# Side-chain changes in a minibinder against a Ruminococcus protein

The target was a 4Fe-4S dicluster domain-containing protein from Ruminococcus.

Target sequence: MIVYFSATGNSKYAAERIAAALGDRAVSIEEKCYDITLKEDECFGIVTPTHWWALPIPVRAFLRNLRLHRRGSHYVFVASTYGTTPGCSAEETRHLLRERGIRLSAAYNIKMPDNWTVTFDLTDPVKVARQNEKAEINIDRTIAMILHKKKGNFTKLRTPYAIYPFTDRVFAKVRSTKNLTVDDNCNGCGLCAKKCPVNAIEMRDGKPVWVRDRCALCFRCLHHCPQFAIQFWKGATRKHGQYTNPNVKV

Starting binder sequence: GDFLEPYEGMTDDEVEDELERIEDEGDSVRINLEAFFISFFLELQQMAKNGFDLELVAELMRELRSLADAAMDALDRGMEDNIEDVDRDKDR

In silico complex, binder last:
Amino acid sequence: MIVYFSATGNSKYAAERIAAALGDRAVSIEEKCYDITLKEDECFGIVTPTHWWALPIPVRAFLRNLRLHRRGSHYVFVASTYGTTPGCSAEETRHLLRERGIRLSAAYNIKMPDNWTVTFDLTDPVKVARQNEKAEINIDRTIAMILHKKKGNFTKLRTPYAIYPFTDRVFAKVRSTKNLTVDDNCNGCGLCAKKCPVNAIEMRDGKPVWVRDRCALCFRCLHHCPQFAIQFWKGATRKHGQYTNPNVKV
Amino acid sequence: GDFLEPYEGMTDDEVEDELERIEDEGDSVRINLEAFFISFFLELQQMAKNGFDLELVAELMRELRSLADAAMDALDRGMEDNIEDVDRDKDR
């Protein structure tokens, strides 16, 4: 069984490719399937993006509540999608699984277009297409290693876990919802409220309002807004465009 | 020394190019730390550029410089196992 979280589709696409190669299913953690029974010899995989050098908030909650019923020895892996660095996401996963009595067999990373459009410009479709072509090669390589049940840490650019307390503290501050804004071209469609993975958005008087002090900072709302009306840090994201993975819908 | 000094005054494009160069160099504790410090420094510059909580940015910049100097000094003394290997012992 492959579980995933995805904001823009990158991790969903990777999860679906890996699951198909294993003859298994990819299931979103948003379905709240915390109680899982593995078939004999079934692999268990977690496919997740990297948020501010760490695991996404929904993935942390999933792993903390996970009840994995095993039938012997199982190959357990994490595959982190990332734009710049995979951060501590693999080691964070190892720690959370160990708290549940689960040993991680392997960690992988897959570089994909970075959806943090405060910094990264995704307006050039040729550049984005090249990044996704490289991602296909990396997904294929990762699948081959998973099929051979390779054991070990196969990540690059991983942040040493000793830094995690610092990155986690900063992430908590940056994910304040006061930094999200809505431009006047919002059409009131409510898609952002419907799709928010942490239910942080309500529609009030035809416009989105963030009803929690902090969110997951996944940018799903920003990237899927049909009017590109949702912005971050006083519109820092406006000039850098929107991105969703071309192979899937979230 | 001051690991972040060479990146002060770099453009966003220059920092992104440096991160690509480092990614191509391979896998080591030094490379992994360099990638973190450079990428985090880029984000702090973006926060400052967009006027986001300048008091917080200044605090985080001081902490980042202190972490970077301590980490690079430890690597220069051959202490990379103390930085990277804490969790490897738990896999035995």

All structures and binding effects described here were computed, and none was measured.

## Helix 2 and its surroundings

The first variant was F37Y+N50Y, both in binder helix 2. F37 only grazed target I163, while N50 rested against target A236. With these mutations engineered in, the target was predicted to find the binder an essentially unchanged partner. Y37 made no lasting contact, and Y50 lay against target W233 and A236. Gains elsewhere, including a salt bridge from binder E16 to target K111, may have been offset by binder F40 losing touch with target W52. Neither mutation was kept.

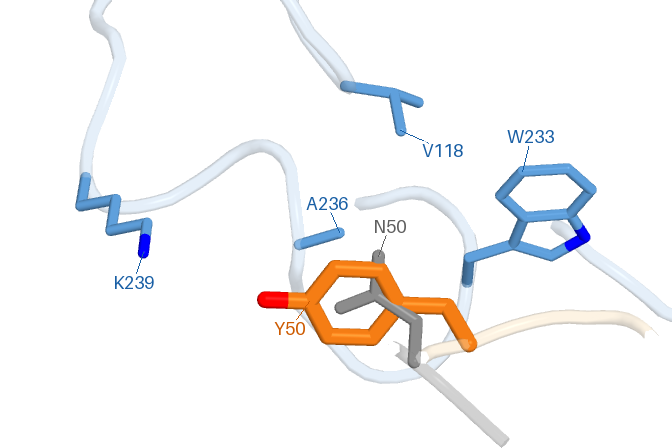
N50Y is shown with the old side chain in gray, the new one in orange, and target V118, W233, A236 and K239 in blue. Only one of the repeated predictions is pictured each time, with dashes for its possible hydrogen bonds; the text follows the consensus of the predictions, so the two can differ.

E84L replaced a helix 4 glutamate that had no stable contact with the target. Introduced into the starting design, it was a neutral change for predicted binding and was set aside. The leucine reached target P160, but this nonpolar contact was apparently too little to matter.

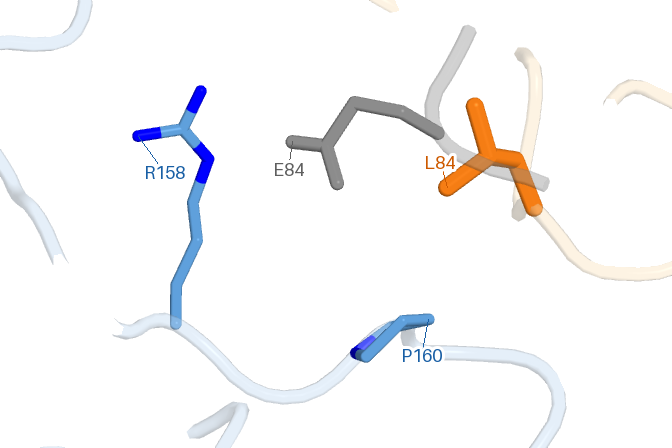
E84L is shown with target R158 and P160.

F40N altered a helix 2 phenylalanine that sat among target W52, W53, F166 and V170. In the model, the mutation seemed to hurt binding, and F40 was retained. Asparagine touched only W53 of that group, and new contacts made by binder S39, M47 and L64 did not compensate. A short polar side chain probably left this aromatic pocket underfilled.

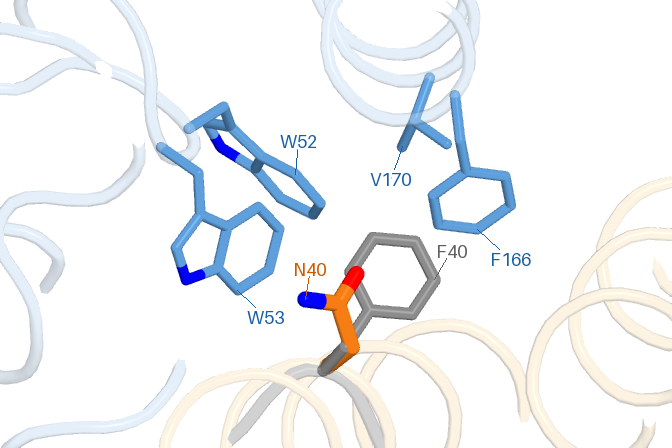
F40N is shown with target W52, W53, F166 and V170.

L33Q+M47V changed both ends of helix 2, where L33 had lain against target P160 and I163, and M47 against target W52 and W233. The target was predicted to find this variant a far looser partner, so the starting design remained the best so far. No reliable bound arrangement emerged from which to read new contacts. Adding polarity at one nonpolar patch and shortening the side chain at another could each have been costly, but their effects could not be separated.

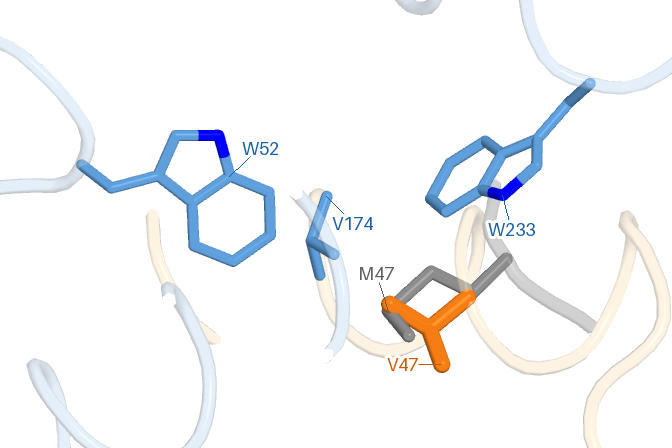
M47V is shown with target W52, V174 and W233.

F40W returned to the phenylalanine enclosed by target W52, W53, F166 and V170. It was a neutral change for computed binding and was not adopted. Tryptophan preserved those contacts and added target T167. Taken with F40N, this suggested that the pocket needed a large hydrophobic side chain, and that phenylalanine was already large enough.

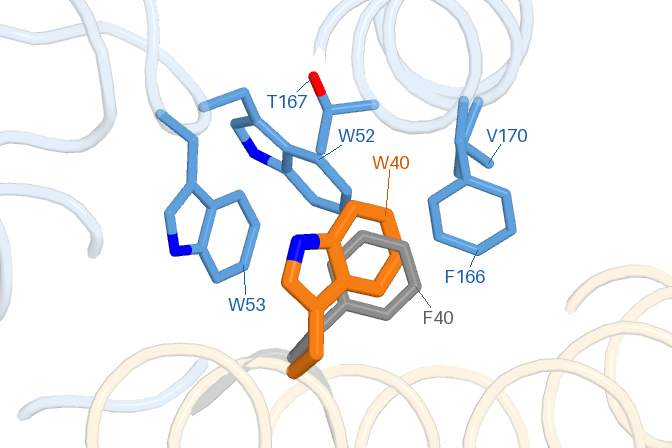
F40W is shown with target W52, W53, F166, T167 and V170.

## The flanks formed by helices 4 and 1

D91L lay near the end of helix 4, where the aspartate formed a salt bridge with target R94 and a backbone hydrogen bond with target R103. The mutation seemed to help predicted binding, and this variant became the best design so far. Leucine settled against a different stretch of the target, G152 and N153, while binder L42 and E43 gained packing against target F120 and T119, respectively. Trading charge for nonpolar surface may have let the binder sit more favorably, so the benefit need not have been local.

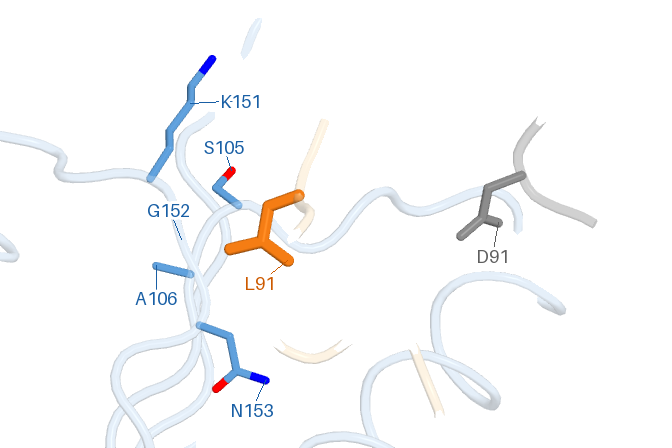
D91L is shown with target S105, A106, K151, G152 and N153, with the earlier binder superimposed on the new pose.

D12N, made on the D91L design, removed the charge from a helix 1 aspartate that touched target F120 and paired with target K127. The target was expected to find the binder much the same partner, and D12 stayed. Asparagine instead lay against target T119 and hydrogen-bonded to its backbone. Binder E16 took up a salt bridge with target K127, which may have covered the loss.

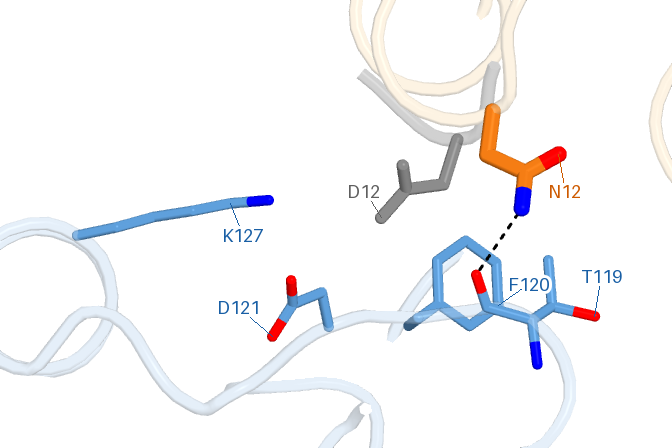
D12N is shown with target T119, F120, D121 and K127.

D87L replaced a helix 4 aspartate that lacked any persistent target contact. Introduced alongside D91L, it was an improvement for predicted binding and was carried forward. Leucine packed against target P160 and I163, probably covering a hydrophobic patch that a carboxylate suited poorly. The leucine tried at binder position 84 had reached only the proline, which suggested that placement mattered as well as hydrophobicity.

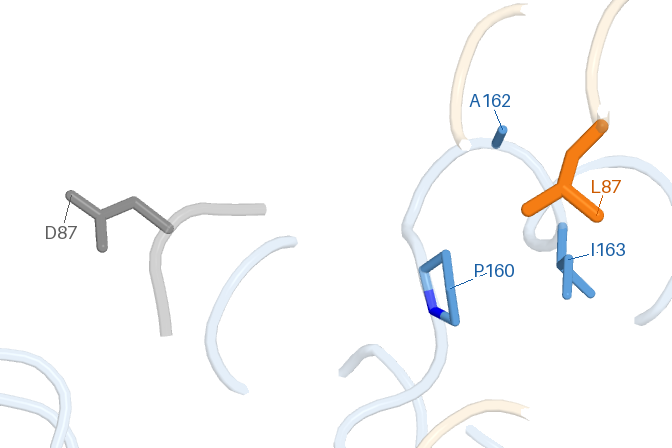
D87L is shown with target P160, A162 and I163, with the earlier binder superimposed on the new pose.

E25A+V86F changed residues in helices 1 and 4, neither of which steadily touched the target. Against the D87L+D91L design, the pair seemed not to matter for modelled binding and was dropped. Neither replacement engaged the target either. Even next to binder L87, an aromatic ring apparently offered little without a surface to cover.

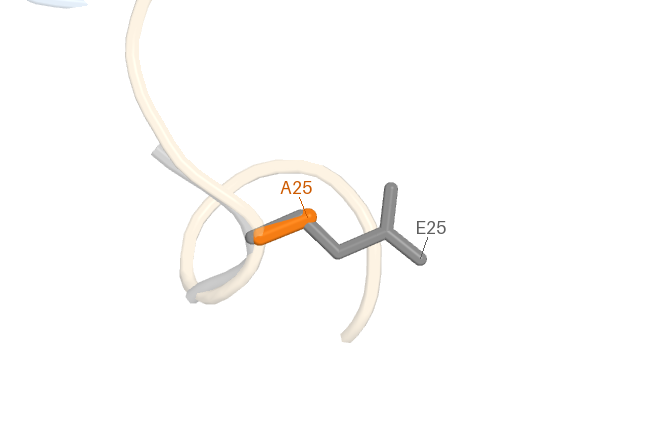
E25A is shown, with no target residue near enough to draw.

E20H altered a helix 1 glutamate that just brushed target K111. With histidine engineered in, the binder was predicted to be an equivalent partner, and E20 was kept. Histidine made the same glancing contact, suggesting that the position was too peripheral for its charge to count.

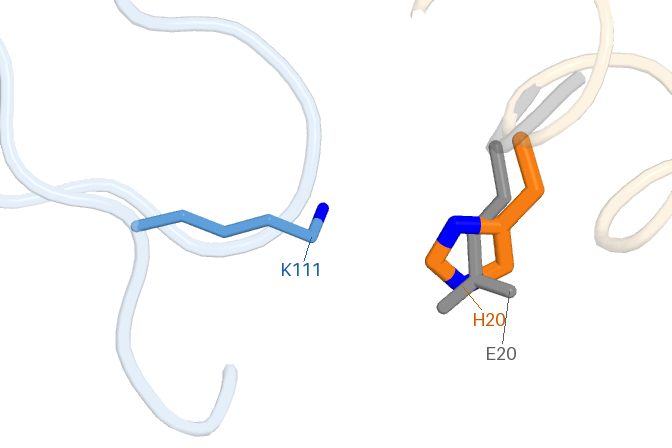
E20H is shown with target K111.

## Contacts along helices 1 and 3

D12A+L60F combined mutations in helices 1 and 3. In the best design so far, D12 no longer held a steady target contact, while L60 lay against target F166 and V170. The pair was an improvement for computed binding, and both mutations were carried forward. A12 nestled against target T119 and F120, F60 touched target V170, and binder D13 gained a salt bridge with target K127. Alanine may have fitted the target loop more closely, or the ring may have covered the valine better, but neither mutation was tested alone.

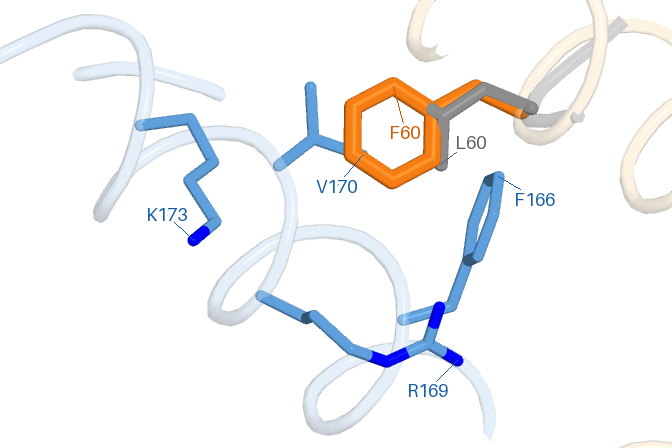
L60F is shown with target F166, R169, V170 and K173.

E16D shortened a helix 1 glutamate that rested on target F120 and formed a salt bridge with target K127. It seemed not to matter for predicted binding and was not retained. Aspartate lost those interactions and merely skimmed target K111. They were apparently dispensable, perhaps because binder D13 also paired with target K127.

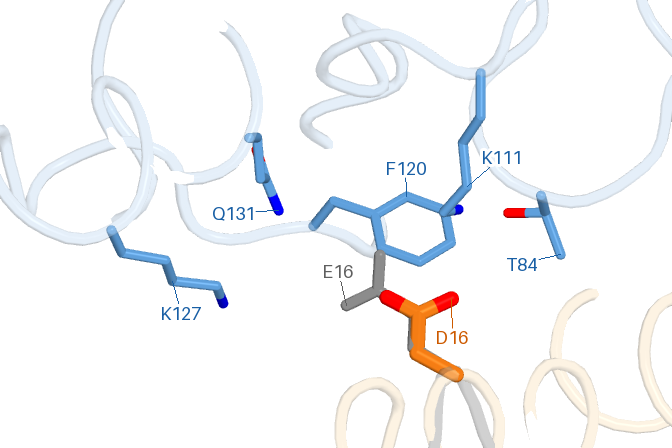
E16D is shown with target T84, K111, F120, K127 and Q131.

E16Q preserved the length of that glutamate, which touched target F120 and K127, but removed its charge. The target was predicted to find this binder an unchanged partner, so E16 remained. Glutamine stayed against target F120 and exchanged the salt bridge for hydrogen bonds to target T84 and K111. Together with E16D, this implied that no particular polar contact was essential here.

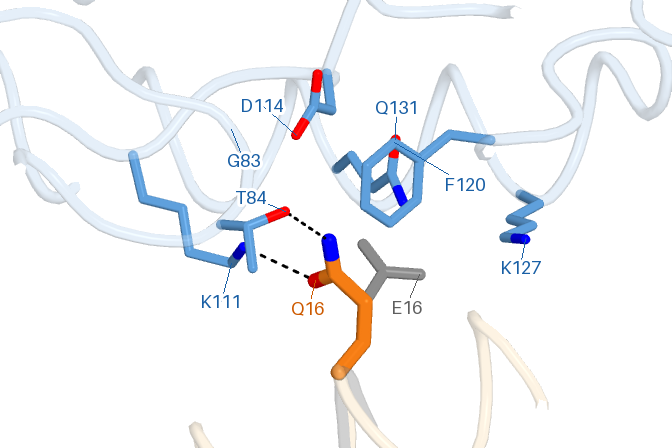
E16Q is shown with nearby target residues, including T84, K111, F120 and K127.

E63M replaced a helix 3 glutamate that leaned on target F166 and paired with target R169. It was a neutral change for modelled binding and was left out. Methionine kept the contact with the ring but gave up the salt bridge. Either that charge pair contributed little, or nonpolar packing made up for it.

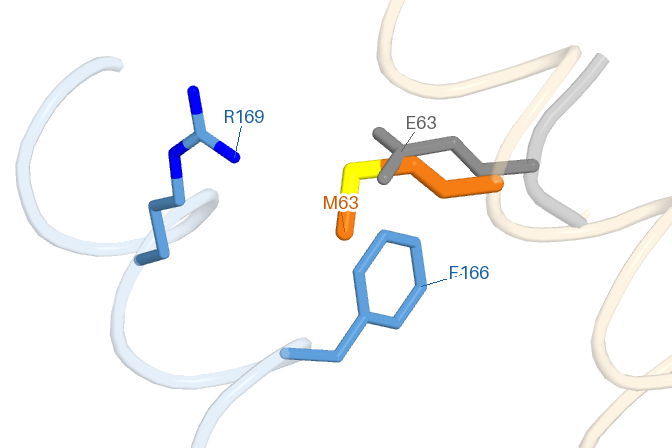
E63M is shown with target F166 and R169.

## The interface as a whole

The best design overall carried D12A+L60F+D87L+D91L and was predicted to bind far better than the start, with a confidently modelled interface.

Final sequence: GDFLEPYEGMTADEVEDELERIEDEGDSVRINLEAFFISFFLELQQMAKNGFDLELVAEFMRELRSLADAAMDALDRGMEDNIEDVLRDKLR

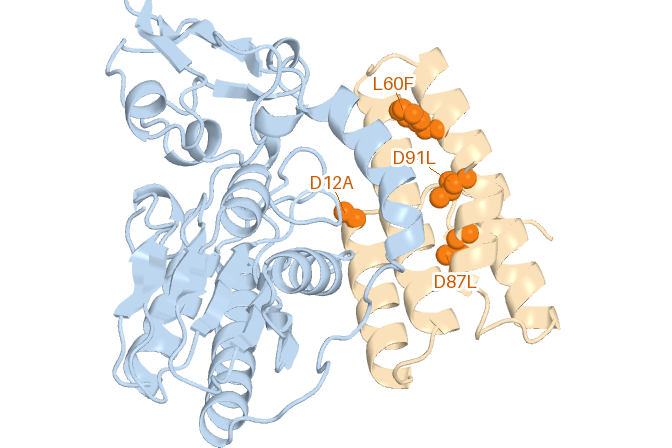
The final complex is shown with the target in pale blue, the binder in pale orange, and side chains that differ from the start as orange spheres.

The predictions favored a hydrophobic core on binder helix 2, with phenylalanine or tryptophan at position 40 filling the pocket of target W52, W53, F166 and V170. Binder L33, F36 and M47 extended this surface. Around it, binder N32 hydrogen-bonded to the target backbone at L157 and R158, binder D27 paired with target R158, and binder E43 hydrogen-bonded to target W116 and T119, although these polar positions and F36 were never varied.

On the flanks, the predictions favored leucine at binder position 87, against target P160, A162 and I163, and at position 91. The role of L91 was less certain, since it had shifted to target F166 in the final model. A small side chain at binder position 12 and an aromatic one at 60 were favored as a pair, whereas positions 16, 20 and 63 tolerated the substitutions tried.

Hydrophobic bulk that did not reach the target brought no predicted gain. The changes to avoid were a small polar residue at binder position 40 and the combination of a polar residue at 33 with a shorter one at 47.